The target is restriction endonuclease subunit S from Bifidobacterium dentium, or possibly one domain of it: MPFDVPENWTWSRLTDCSEAIVDCPHSTPKYFSEDTGYYAIDTNCMDYGWNQTGSRNLSKGEYEVRTVKLVPRPNDLVLSREASIGRAVILRDENYCLGQRVMLIRSGDNLDVKYLQLLLTSPYAWSLYRALNQGTGVKHINVSVIRNMLIPVPPLVEQRRIAAKVSEIRAMLAERFIASAV

The starting design is a 65-residue minibinder: MEAKINAIVSHIFVNYFFNKSDKRLKKTVEVFRKKFGKKADELVRAAFSLLGISKEKIEKLIKEV

Predicted complex (target, then binder):
Amino acid sequence: MPFDVPENWTWSRLTDCSEAIVDCPHSTPKYFSEDTGYYAIDTNCMDYGWNQTGSRNLSKGEYEVRTVKLVPRPNDLVLSREASIGRAVILRDENYCLGQRVMLIRSGDNLDVKYLQLLLTSPYAWSLYRALNQGTGVKHINVSVIRNMLIPVPPLVEQRRIAAKVSEIRAMLAERFIASAV
Amino acid sequence: MEAKINAIVSHIFVNYFFNKSDKRLKKTVEVFRKKFGKKADELVRAAFSLLGISKEKIEKLIKEV
């Protein structure tokens, strides 16, 4: 196993802890300026702060084509895998599909999605991304790399506690940083 | 700005929750100082307090870095 972890943790392949791991369709979707009620999320709709910063509008027909393999749902994780790689957003709304340069991970019953978000954006994940992309910078994350990634899996209660504590620290740091900017 | 915050919490995730040790906590203090300069030690105190690390241990870690 990669390294020692607390005794009640296990190491598992991400694919074995996931209900689904799906790459985006390869076609270029047609987008609209008006709100159509059907949305796509791509790399440009995400930032490194774990925020969804936007969406694309597309026709119902295009949405249906892009959801043939899987219909994204709230709590699915979207990971940018090309261009601005390593952004991770947890979907909150219905009627989304995957846009370009992203992949979707639906965690299984024993993997908390907020814990997974933290893991996939961590130095642990980045060391794996870099090891498979020899040369200057990491330009793309292979879906097979994500599927076969060994992840440290604590009990679900511990995963939730870790994610909640990190969120608490993030919020405190953001608050103090804003206060100091005045 | 969120990039600095995410960098810090990612280091806490790896260095506190995966394989905690005084050496790893000191490494986290170093990252705080690199990212936040003069404000770093104040933020370390707040963050480590939220992790449940005692005030005495926090001050020892800060002194040793």

The site is a largely helical surface spanning target residues Tyr115 to Tyr124 and Arg161 to Ser180, bordered by loops carrying Phe3, Trp9 and Trp50. The binder meets it mainly with helices 1 and 3. All structures and changes in binding here are predictions, not measurements. Each variant is compared with the template, the best design so far.

## Position 42

What does p.Glu42Asp, a shorter acid in binder helix 3, do to binding? It is expected to make little difference. Glu42 forms a salt bridge with target Arg176, which Asp42 hardly reaches, so the bridge seems dispensable. The template stays.

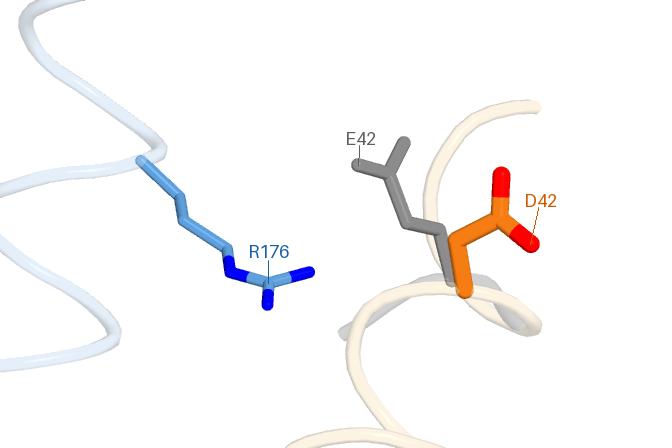
The p.Glu42Asp swap beside target Arg176, with the old side chain gray, the new one orange and target residues blue. Here and below, any dashes link polar atoms that lie close in one sampled model; the discussion ignores those that don't recur across predictions.

## Positions 13 and 47

How does the binder take p.Phe13Trp in helix 1 with p.Ala47Val in helix 3? The pair is expected to hurt badly and is dropped. Phe13 sits among target Tyr115, Leu118, Leu119, Ser122 and Ile162; Trp13 keeps these and adds Val166. Val47 presses on target Ile169, Met172 and Leu173, where alanine only grazed the surface. Meanwhile, binder Ile8 and Leu43 lose target Leu173. Crowding is plausible, but either swap could be responsible.

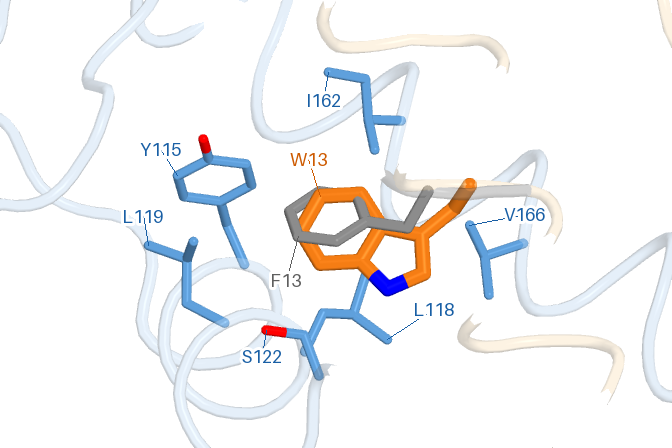
The p.Phe13Trp swap among target Tyr115, Leu118, Leu119, Ser122, Ile162 and Val166.

## Position 11

Does p.His11Tyr in helix 1 matter? The expected effect is negligible. His11 has no stable partner, whereas Tyr11 rests on target Pro123. Binder Ile8 loses target Leu173, perhaps offsetting that gain, and the template is unchanged.

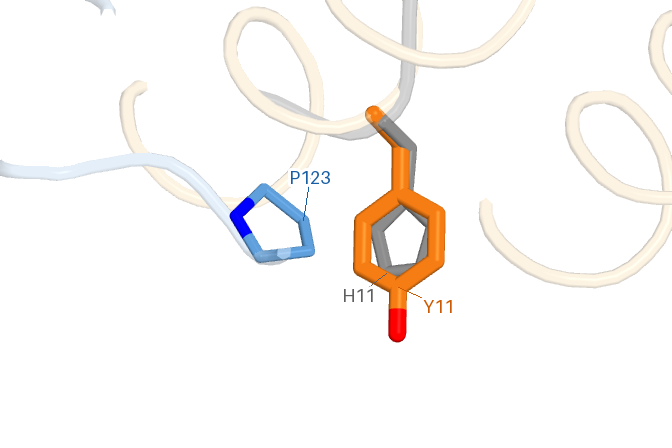
The p.His11Tyr swap next to target Pro123.

## Positions 18 and 51

What follows from p.Phe18Asn in helix 1 plus p.Leu51Val in helix 3? Together they are expected to hurt severely and are discarded. Phe18 lies against target Phe3, Trp9, Tyr124 and Pro152, and Leu51 against target Lys165 and Ile169. The variant cannot be placed reliably on the target, so its contacts are unknown. Lost hydrophobic surface is a likely cause, though the blame cannot be divided.

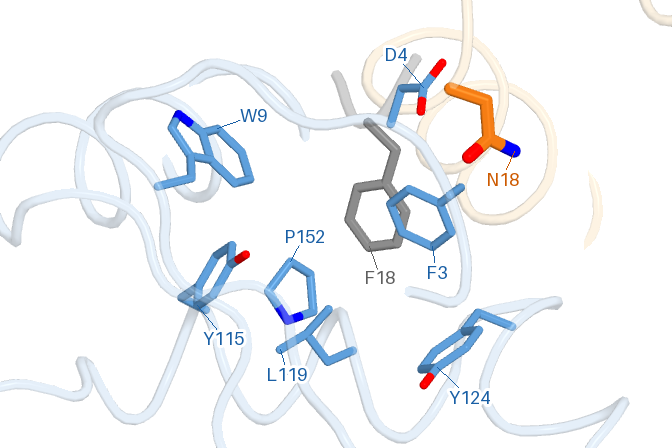
The p.Phe18Asn swap, with target residues including Phe3, Trp9, Tyr124 and Pro152.

## Position 39

Would p.Lys39Arg in helix 3 change anything? Binding is expected to stay about level. Lys39 leans on target Ser180, while Arg39 hydrogen-bonds to it and to the backbone of target Arg176. Such bonds at an interface's edge compete with water, which may limit their worth. Lysine stays.

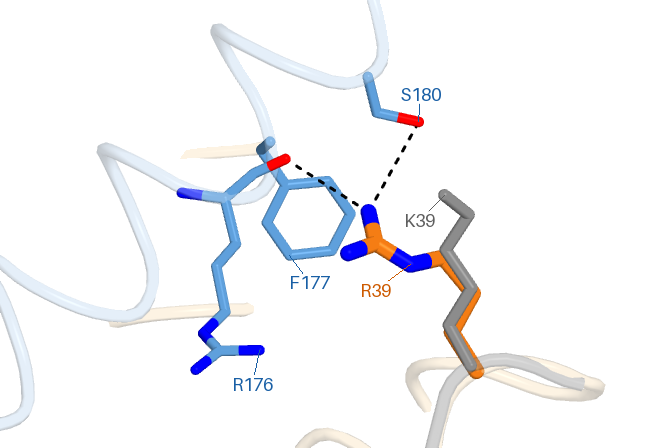
The p.Lys39Arg swap near target Arg176, Phe177 and Ser180.

## Positions 6 and 47

What about two serines, p.Asn6Ser in helix 1 and p.Ala47Ser in helix 3? They are expected to be roughly neutral and are not kept. Ser6 retains asparagine's hydrogen bond to target Arg170 but loses the one to the backbone of target Tyr48. Ser47, like alanine, only brushes target Ile169 and Met172, and now Leu173. Small side chains appear acceptable at both positions.

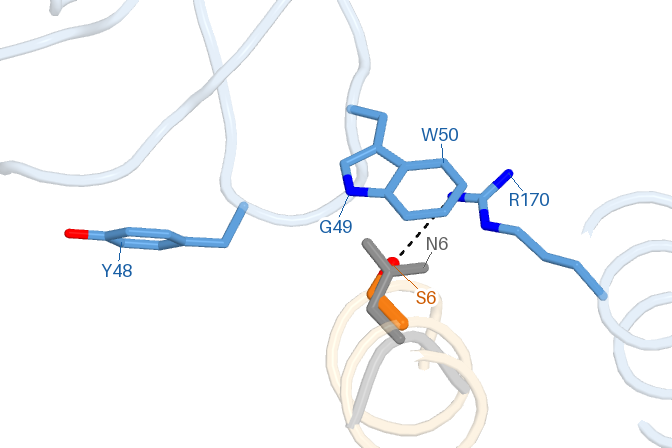
The p.Asn6Ser swap near target Tyr48, Gly49, Trp50 and Arg170.

## Position 43

How does p.Leu43Asn, a polar side chain in helix 3, fare? It is expected to help. Leu43 packs against target Leu173 and Arg176. Asn43 still touches Leu173 and now hydrogen-bonds to Arg176. An amide probably suits this boundary between hydrophobic and charged surface. This variant becomes the template.

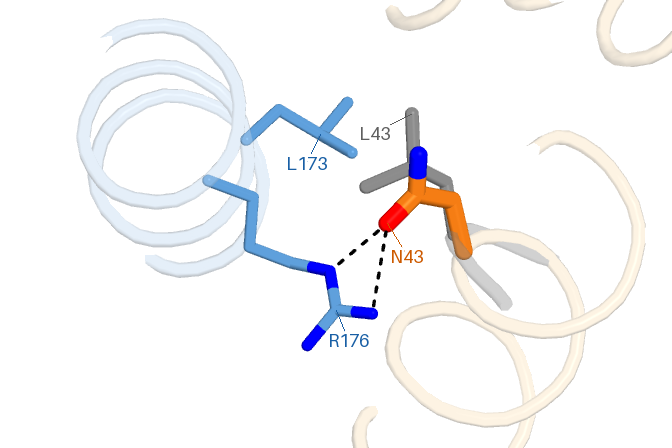
The p.Leu43Asn swap beside target Leu173 and Arg176.

## Position 9

What happens with p.Val9Leu in helix 1? This swap is expected to hurt, so valine stays. Val9 fits against target Val166 and Arg170, and Leu9 also reaches target Trp50 and Ile169. The added contacts do not explain the loss, although the longer side chain may fit this space less comfortably.

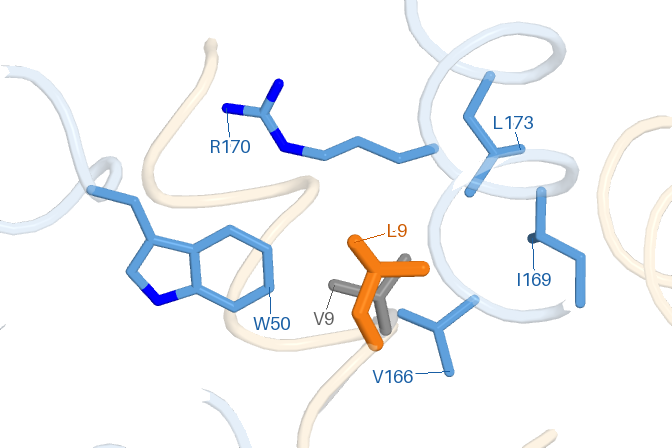
The p.Val9Leu swap among target Trp50, Val166, Ile169, Arg170 and Leu173.

## Position 2

Does removing a charge from helix 1 with p.Glu2Gln have an effect? Essentially none is expected. Glu2 in the template and Gln2 in the variant both lie against target Tyr48, a contact that apparently needs no charge. The template stands.

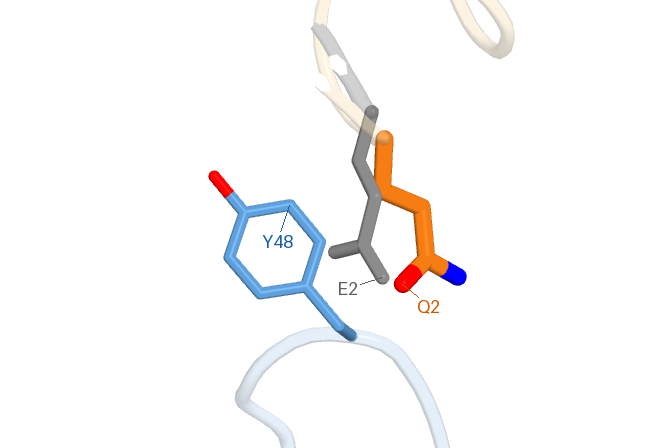
The p.Glu2Gln swap against target Tyr48.

## Positions 17 and 36

Where do p.Phe17Gln in helix 1 and p.Phe36Met in helix 2 lead? The combination is expected to hurt and is set aside. Phe17 covers target Ile162 and Lys165, but Gln17 holds only Ile162. Met36 settles on target Phe177, which Phe36 only skims in this template. Losing the ring at 17 may be the cost, but neither swap is tested alone.

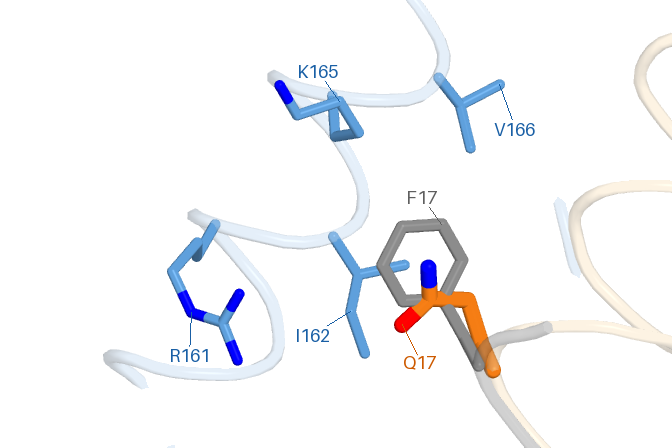
The p.Phe17Gln swap near target Arg161, Ile162, Lys165 and Val166.

## Positions 19 and 50

What comes of p.Asn19Pro in helix 1 with p.Leu50Tyr in helix 3? They are expected to hurt greatly, and the template remains. Asn19 hydrogen-bonds to the backbone of target Asp4, whereas Pro19 touches target Phe3 instead. Tyr50 gains a hydrogen bond to target Glu168, but loses leucine's packing on target Met172 and its backbone hydrogen bond to target Lys165. Proline may strain the helix, or tyrosine may unseat helix 3.

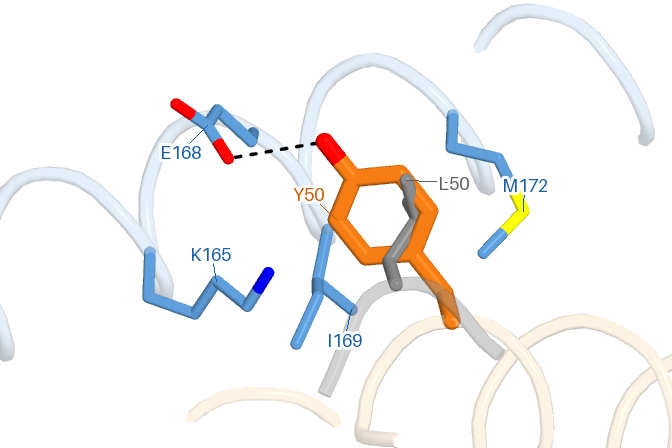
The p.Leu50Tyr swap beside target Lys165, Glu168, Ile169 and Met172.

## Positions 13 and 35

And p.Phe13Asn in helix 1 alongside p.Lys35Val in helix 2? These are expected to hurt heavily and are not adopted. Asn13 makes only glancing contact with target Leu118 and Ile162 in the pocket that Phe13 fills. Val35 reaches target Phe177, where lysine had no lasting partner. An underfilled hydrophobic pocket is the likelier cause, though both replacements of Phe13 come with a second swap.

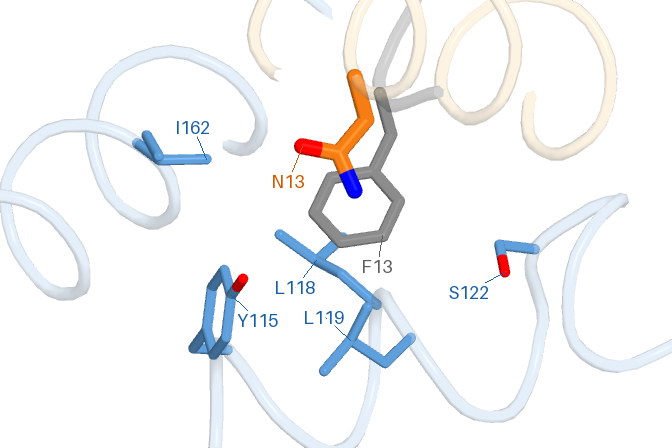
The p.Phe13Asn swap among target Tyr115, Leu118, Leu119, Ser122 and Ile162.

## Position 6

What does p.Asn6Ser do by itself? It is expected to leave binding much the same. Both side chains hydrogen-bond to target Arg170, so either small polar residue seems to serve. The template keeps asparagine.

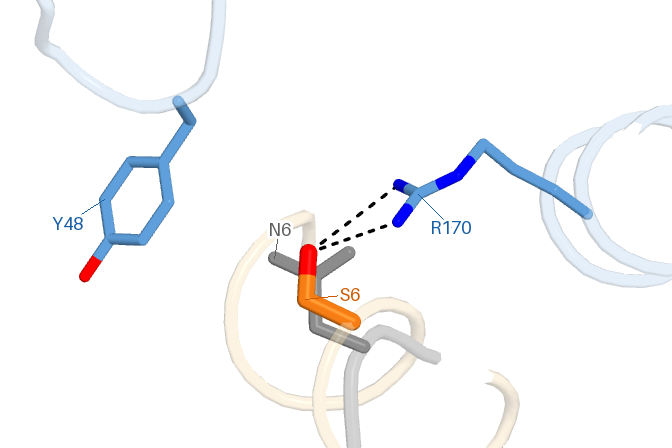
The p.Asn6Ser swap with target Tyr48 and Arg170.

## Positions 19 and 36

How do p.Asn19Phe in helix 1 and p.Phe36Leu in helix 2 work out? The two are expected to help, and both enter the template. Phe19 gives up asparagine's bond to target Asp4 and packs on target Phe3. Leu36 sits against target Phe177 more fully than Phe36 did. Better hydrophobic cover may explain the gain, but neither swap can take sole credit. Pro19 and Met36 reached the same partners in poorer variants, so those contacts alone guarantee nothing.

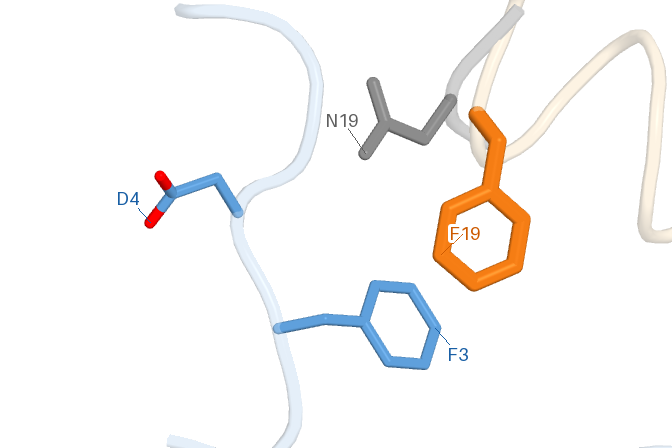
The p.Asn19Phe swap beside target Phe3 and Asp4.

## Positions 6 and 47 with leucine

What if p.Asn6Leu is combined with p.Ala47Leu? The variant is expected to hurt substantially and is left behind. Leu6 cannot hydrogen-bond to target Arg170 and loses asparagine's packing on target Trp50. Leu47 presses on target Ile169, which alanine only brushed, while binder Asn43 loses target Leu173. Either swap could be at fault, though crowding at 47 would fit the earlier results with valine and serine.

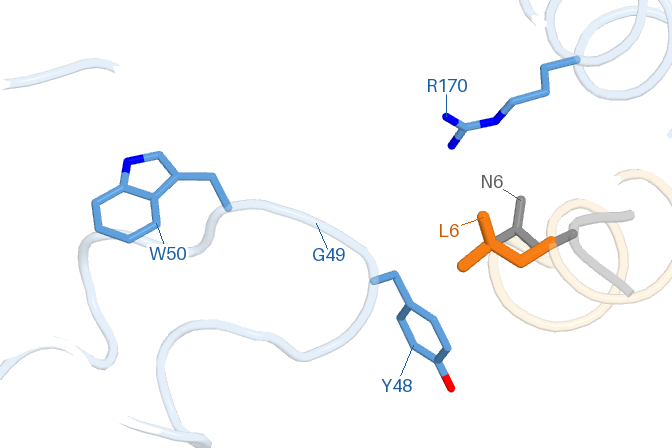
The p.Asn6Leu swap near target Tyr48, Gly49, Trp50 and Arg170.

## Position 17

What does a larger ring in helix 1, p.Phe17Trp, bring? No real change is expected. Trp17 keeps phenylalanine's contacts with target Ile162 and Lys165 and adds Val166. Either aromatic seems adequate, and the template is retained.

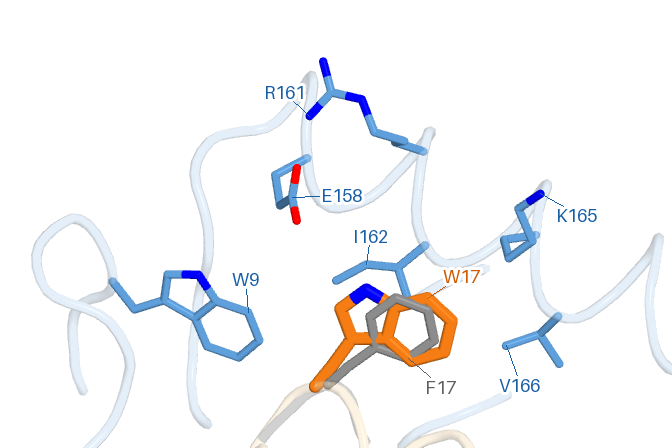
The p.Phe17Trp swap, with target residues including Ile162, Lys165 and Val166.

The best design overall carries p.Leu43Asn, p.Asn19Phe and p.Phe36Leu. It has a confidently modelled interface and is predicted to bind far better than the start. Its sequence is: MEAKINAIVSHIFVNYFFFKSDKRLKKTVEVFRKKLGKKADENVRAAFSLLGISKEKIEKLIKEV

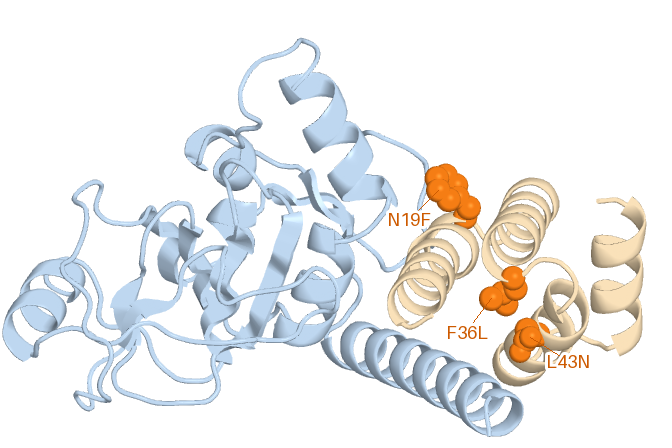
The whole final complex, with the target pale blue, the binder pale orange and side chains that differ from the start as orange spheres.

The predictions favor a hydrophobic face on binder helix 1: Phe13 in the pocket around target Leu118, Leu119 and Ile162, compact Val9 against target Val166, an aromatic at 17 over target Lys165, and Phe18 beside target Phe3 and Trp9. On helix 3, they favor keeping Leu50 and Leu51 against target Ile169. Binder Phe19 and Leu36, favored as a pair, cover target Phe3 and Phe177.

Polar side chains suit the target's arginines, with asparagine at binder position 43 for Arg176 and asparagine or serine at 6 for Arg170. The swaps tried at binder positions 2, 11, 39 and 42 matter little.

The predictions argue against leucine at 9. Less certainly, because these swaps come in pairs, they argue against bulk at 47, tryptophan at 13, leucine at 6, proline at 19, tyrosine at 50, valine at 51 and polar replacements at 13, 17 or 18.